Mutating a minibinder against an archaeal transcriptional regulator

The target was a helix-turn-helix transcriptional regulator from Natranaeroarchaeum, possibly just one domain of it: MSQVGHHAPLPEGITSPRAKLVYLHIAVSGGASVQELEQTLRMSKLALFGVLDSLESAGFISQVDHRYTCKT

The starting binder was a 78-residue miniprotein: SERVRRRFEELIKDEPGLKPLRFAYEAYKGGLKDVDLFRLFLEAFRDVRKEQYEENPGSEEDRKIIEVIEEVLEELDQ

Predicted starting complex, target first:
């Protein structure tokens, strides 16, 4: 299977600025913990948990051992 | 892209609140070749700061971050 012409860095269902920022950072970094996201993006843990839960529930990210990565 | 890199470094060197943009720049520089990812990150970060500014209009930090990001976006369009 070839991945020529892959041009979807931001899935269409991610619309709020906070969700976009969190998703893009995880995608660019290859994965992140909540602490890394809080420190890097200057967002509170409370705001991050809401966004992360929404992204995970919608199937855009997954979590293993407190580390979030993008679903392919 | 050397011009964008130099301008970006000048804008963030004394602004600790702008360090998140370094991760986005490294993705741009690291061979993504597609400036769209960098632009998307900048726009998302700016929009988050604007939302926080609307909730807390006294935040000078957010105002400055927004201003710097808009300068970098202008540089990308040239």
């Amino acid at each position: 299977m070839s991945q020529v012409g892959h041009h979807a860095p931001l899935p269409e269902g991610i619309t709020s600025p906070r969700a976009k920022l969190v998703y893009l950072h995880i995608a660019v970094s290859g994965g992140a913990s909540v602490q890394e996201l809080e420190q890097t993006l200057r967002m509170s843990k409370l705001a991050l948990f809401g966004v992360l839960d929404s992204l995970e529930s919608a199937g855009f990210i997954s979590q293993v051992d407190h580390r979030y990565t993008c679903k392919t | 892209s050397e011009r964008v890199r130099r301008r970006f470094e000048e804008l963030i060197k004394d602004e600790p609140g702008l360090k998140p943009l370094r991760f986005a720049y490294e993705a741009y520089k690291g061979g993504l070749k597609d400036v769209d990812l960098f632009r998307l990150f900048l726009e998302a970060f700016r929009d988050v700061r604007k939302e926080q500014y609307e909730e807390n209009p006294g935040s000078e930090e957010d105002r400055k971050i927004i201003e710097v990001i808009e300068e970098v976006l202008e540089e990308l369009d040239q």

The binder's third helix lay across a hydrophobic patch formed by target P9, P17, L21, L24 and V28. Target K20, H25 and T40 also made contact, while R18 and R42 formed salt bridges with binder glutamates. All structures and binding changes here were computed by a model, not measured. Each mutant was built on and compared with the reference, the best design up to that point.

Mutant 1. L37A/F41I changed two residues of the binder's third helix: L37 had touched target P9 and V28, and F41 target L21, L24 and H25. Predicted binding was greatly reduced. A37 made no stable contact, and I41 reached only target L24. The smaller side chains probably left the patch underfilled, though their effects could not be separated.

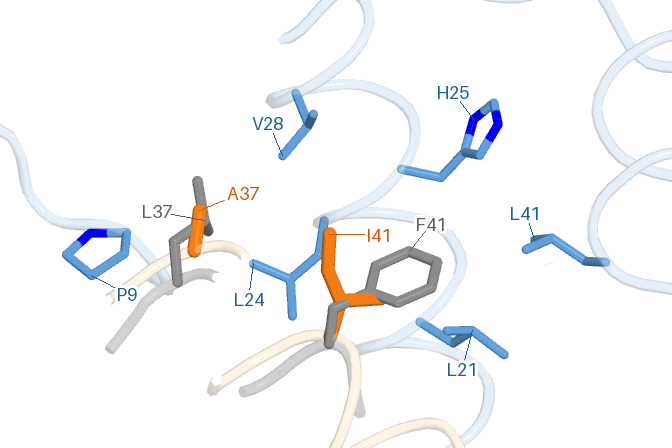
L37A/F41I near target P9, L21, L24, H25 and V28, with old side chains in gray, new ones in orange and target residues in blue. Only one of the repeated predictions is pictured each time, with dashes for its possible hydrogen bonds; only those that persist from model to model count as bonds in the text.

Mutant 2. R49L replaced a binder arginine that sat near the similarly charged target R42. The mutant underperformed in silico. L49 only grazed that arginine, and binder P20 picked up target L41. Removing a repulsion should ordinarily help, so the contacts did not explain the loss.

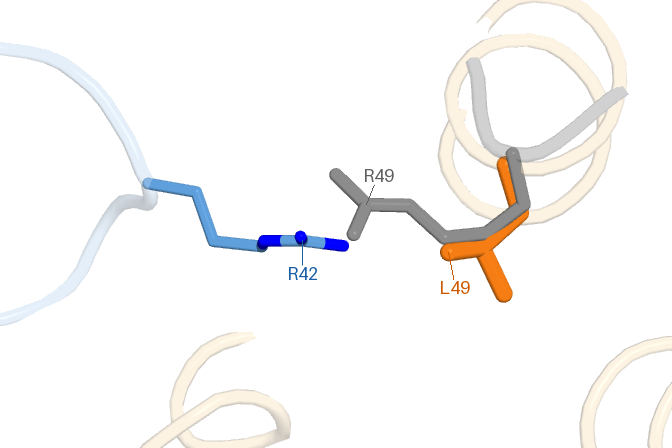
R49L beside target R42, with the old binder overlaid on the new pose.

Mutant 3. E61D shortened a glutamate in the binder's fourth helix that formed a salt bridge with target R42. Predicted affinity decreased. D61 had no lasting target contact, suggesting that aspartate, with the same charge but one methylene fewer, could not span the gap.

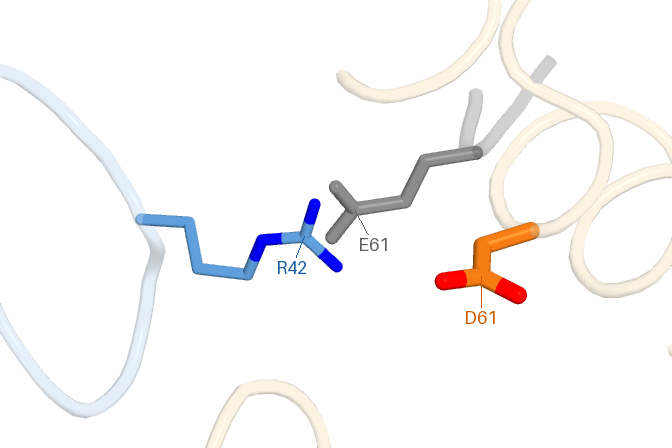
E61D with target R42.

Mutant 4. P20L/Q52R altered a second-helix proline resting on target T40 and a third-helix glutamine at the fringe of target R18 and R42. Predicted binding was reduced. L20 met target H25 instead, while R52 hydrogen-bonded to the backbone of target R42 but approached the positive R18. Binder L40 gained target L10, but binder F41 lost target L21 and binder A44 lost target K20. Either repulsion or altered packing could have been responsible.

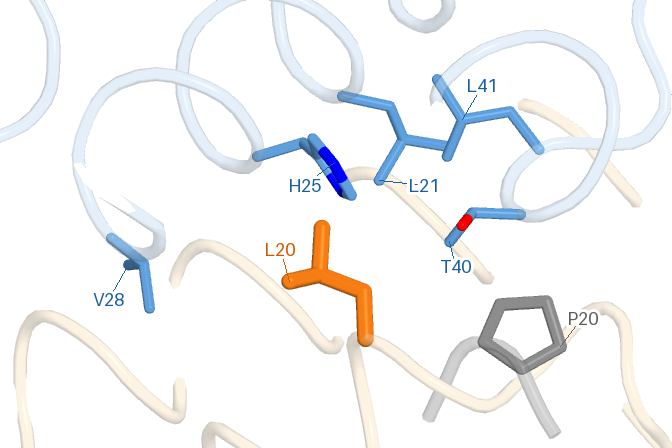
P20L with target L21, H25, V28, T40 and L41.

Mutant 5. L40Y/E51K changed binder L40, which contacted target P9, and binder E51, which lay against target P17 and paired with R18. Predicted affinity fell sharply. The model could not place this binder with confidence, so no new contacts could be read. A lysine facing an arginine was a plausible cause, as was the bulkier tyrosine.

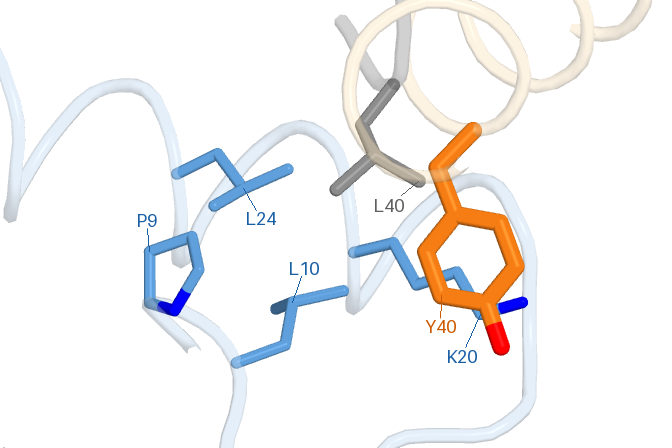
L40Y with target P9, L10, K20 and L24.

Mutant 6. E55S removed the binder's other salt bridge to target R18, also from the third helix. It underperformed the reference in silico. Serine, short and neutral, made no persistent contact, so the lost charge pair was the likely cost.

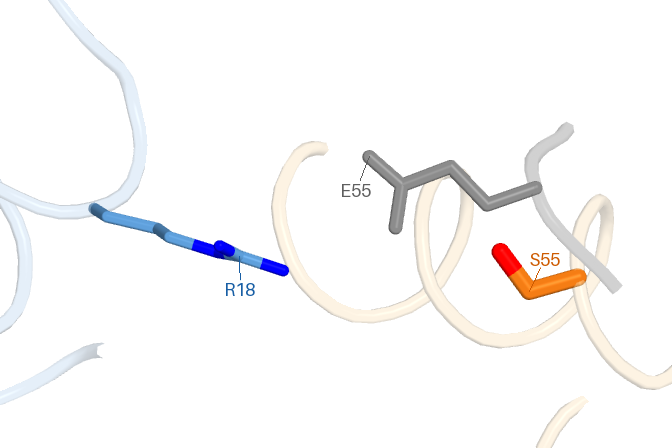
E55S with target R18.

Mutant 7. L40F/F41R replaced the binder leucine on target P9 and the phenylalanine on target L21, L24 and H25. Predicted binding dropped steeply. F40 reached target A8, L10 and L24, R41 touched target L24 and V28, and binder F45 gained target L41. Placing a charge on a hydrophobic patch may have outweighed these new contacts, although neither mutation was tried alone.

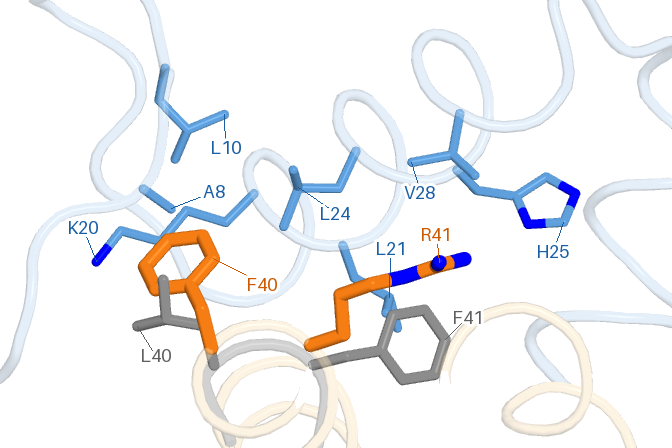
L40F/F41R among target A8, L10, L21, L24, H25 and V28.

Mutant 8. Q52L made a hydrophobic residue of the binder glutamine that brushed target R18 and R42. Predicted affinity decreased. L52 kept only a marginal contact with target R18. A polar side chain may have been better suited to this charged rim, but the contacts offered little evidence.

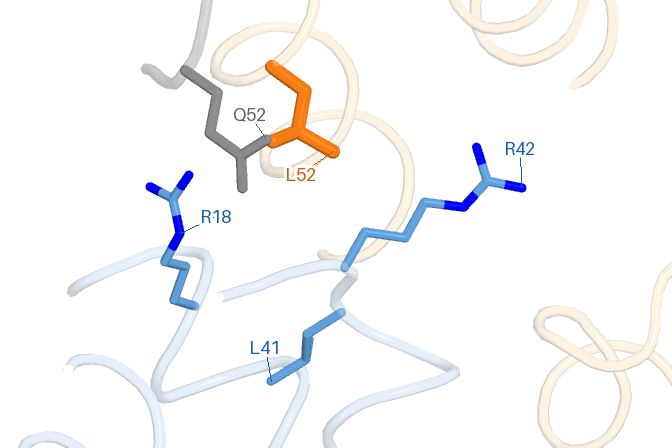
Q52L near target R18, L41 and R42.

Mutant 9. F41Y added a hydroxyl to the binder ring lying on target L21, L24 and H25. Predicted binding was essentially unchanged, and the mutation was not kept. Y41 retained all three partners and hydrogen-bonded to target H25. Binder P20 and E61 also gained packing against target R42, and binder F45 against target L41. The ring apparently did the same job, while the hydrogen bond may only have repaid the cost of taking the hydroxyl out of water.

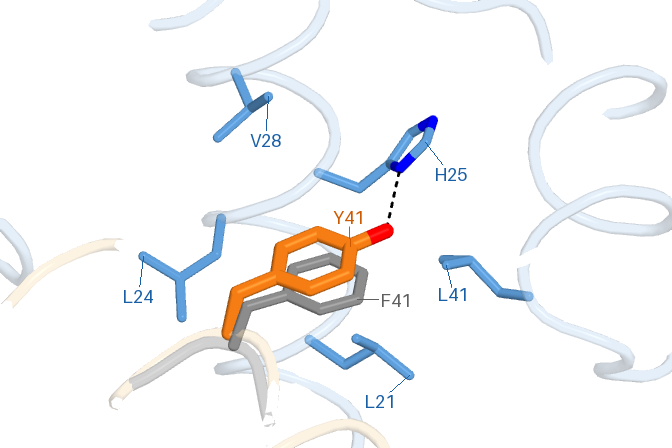
F41Y with target L21, L24, H25, V28 and L41.

Mutant 10. F23S removed a ring from the binder's second helix that had scarcely reached target V28. The mutant outperformed the reference in silico and replaced it. S23 made no stable target contact. Binder R49 was no longer close to target R42, and binder A44 lost target K20. The benefit was presumably indirect, perhaps a small resettling that eased the repulsion.

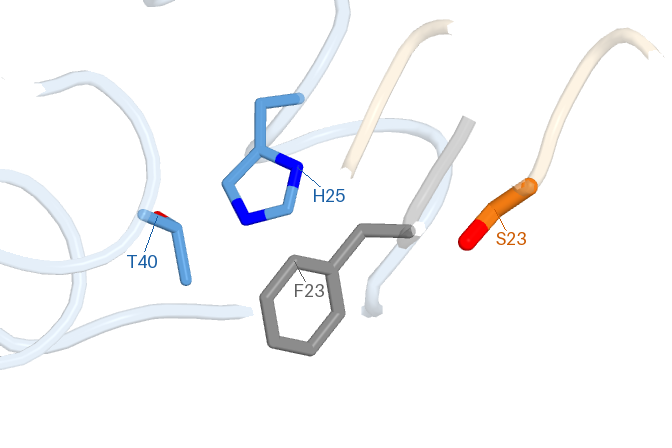
F23S near target H25 and T40.

Mutant 11. D34S/E51F, built on F23S, changed a binder loop aspartate with no regular target contact and the glutamate that met target P17 and R18. Predicted binding was far weaker. S34 likewise stayed clear of the target, F51 merely skimmed target R18, and binder F41 lost target L21. The missing salt bridge was the likelier cause, consistent with mutant 5, though an effect on the loop could not be excluded.

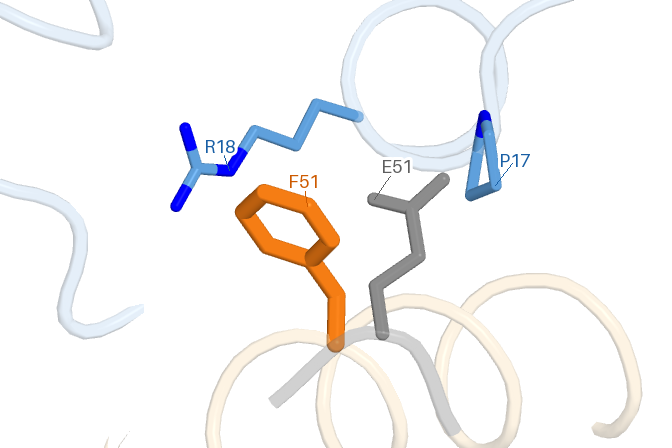
E51F with target P17 and R18.

Mutant 12. F41L/V48I altered binder F41, now touching target L21, L24, H25 and V28, and binder V48, which sat on target P17, R18 and L21. It underperformed badly in silico. I48 kept its partners, but L41 on the binder held only target L24 and V28, and the pose shifted. Binder D62 paired with target R42, binder R49 moved back toward that arginine, and binder E51 lost its packing on target P17. Leucine may have been a poor substitute for the flat ring, or the larger isoleucine may have displaced the helix.

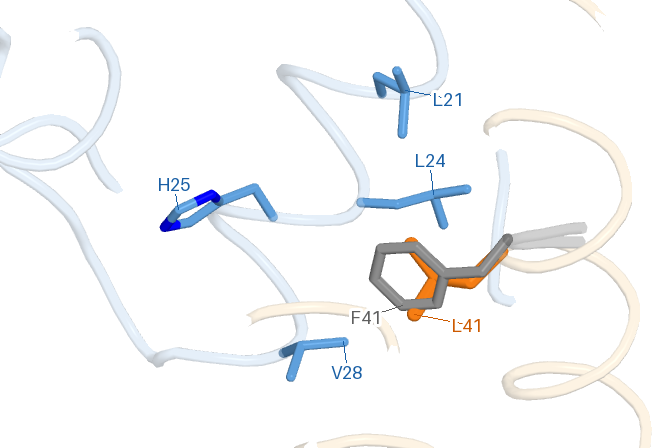
F41L with target L21, L24, H25 and V28.

Mutant 13. L40H/A44Q put polar side chains at binder L40, now lying on target L10 and L24, and binder A44, which touched target L21. Predicted affinity decreased greatly. H40 hardly engaged either leucine, whereas Q44 contacted target K20 and L21. Binder Q52 hydrogen-bonded to the backbone of target L41, but binder R49 pressed against target R42 and binder E51 slipped off target P17. Polar groups probably suited this hydrophobic stretch poorly, though the blame could not be divided.

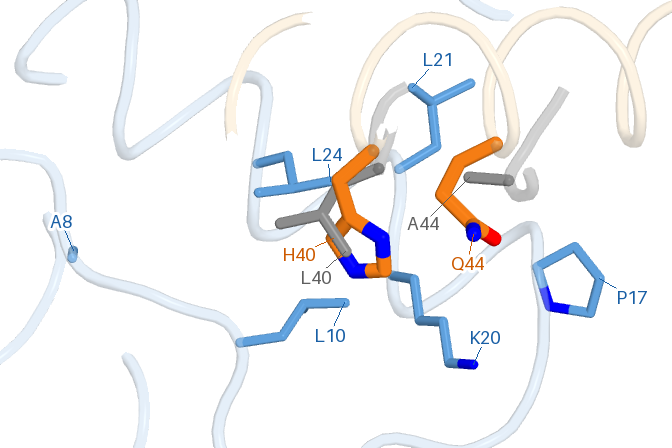
L40H/A44Q among target L10, P17, K20, L21 and L24.

Mutant 14. A44V enlarged the binder alanine facing target L21. Predicted binding was improved, and F23S/A44V became the reference. V44 contacted both target K20 and L21, and the salt bridge from binder E55 to target R18 was regained, although binder F41 gave up target L21 and H25. Two extra methyl groups probably filled spare room against the leucine and the lysine's hydrocarbon stem without burying anything polar.

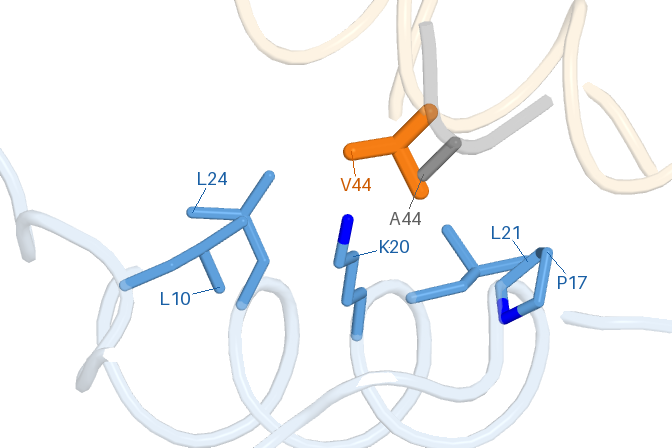
A44V with target L10, P17, K20, L21 and L24.

Mutant 15. L37T replaced the binder leucine that rested on target V28. Predicted binding was greatly reduced. T37 made no lasting contact, and a new one between binder V44 and target L24 did not compensate. As with alanine in mutant 1, a shorter side chain seemed unable to cover this end of the patch.

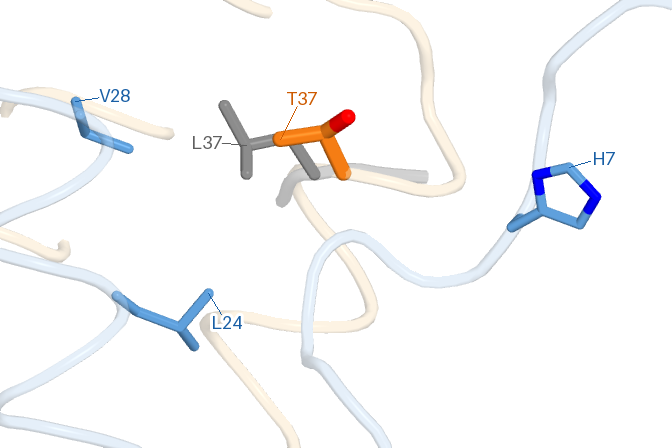
L37T near target H7, L24 and V28.

Mutant 16. Y28L/Q52R changed a second-helix tyrosine with no stable target contact and the binder glutamine bordering target R18. Predicted affinity increased, and both mutations were kept. L28 settled on target H25 and V28, while R52 only brushed target R18 and R42. The pose shifted: binder P20 moved from target T40 and L41 to R42, binder K19 neared that same arginine, and binder F41 lost target V28. The leucine's new packing was a plausible source of the gain, but neither mutation was isolated.

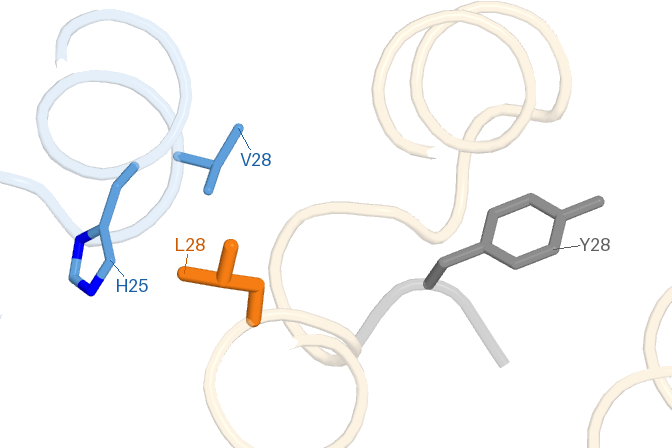
Y28L with target H25 and V28, with the old binder overlaid on the new pose.

The best design, F23S/Y28L/A44V/Q52R, far outperformed the starting binder in silico and had a confidently modelled interface: SERVRRRFEELIKDEPGLKPLRSAYEALKGGLKDVDLFRLFLEVFRDVRKERYEENPGSEEDRKIIEVIEEVLEELDQ

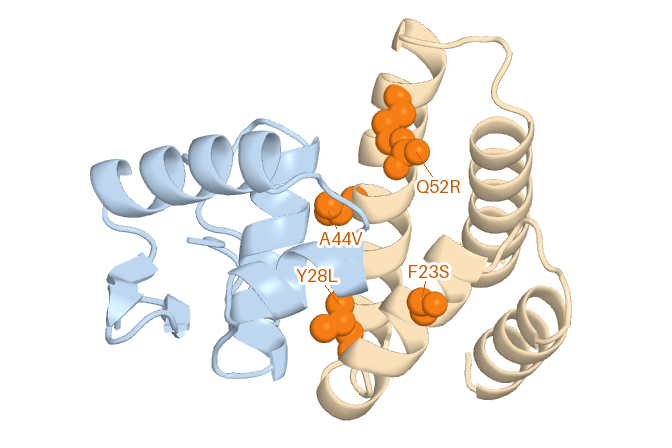
The final complex, with the target in pale blue, the binder in pale orange and side chains differing from the start as orange spheres.

Overall, the predictions favored a hydrophobic face on the binder's third helix. Binder L40 covered target L10 and L24, an aromatic ring at 41 lay on target L24, and V44, F45 and V48 gathered around target L21, with valine preferred to alanine at 44. Leucine was favored at binder 37, although it had no steady contact in the final pose. On the second helix, the model preferred serine to phenylalanine at 23 and, alongside binder R52, a leucine at 28 against target H25 and V28.

At the rim, binder D47 rested on target P17, and the predictions favored glutamates at binder 51 and 55 for target R18. Glutamate was also preferred to aspartate at binder 61, though its bridge to target R42 was absent at the end. The changes to avoid were shortening binder 37, losing the ring at 41, adding polar or charged side chains over the target's leucines and removing the acids facing its arginines, bearing in mind that several of these were seen only in double mutants.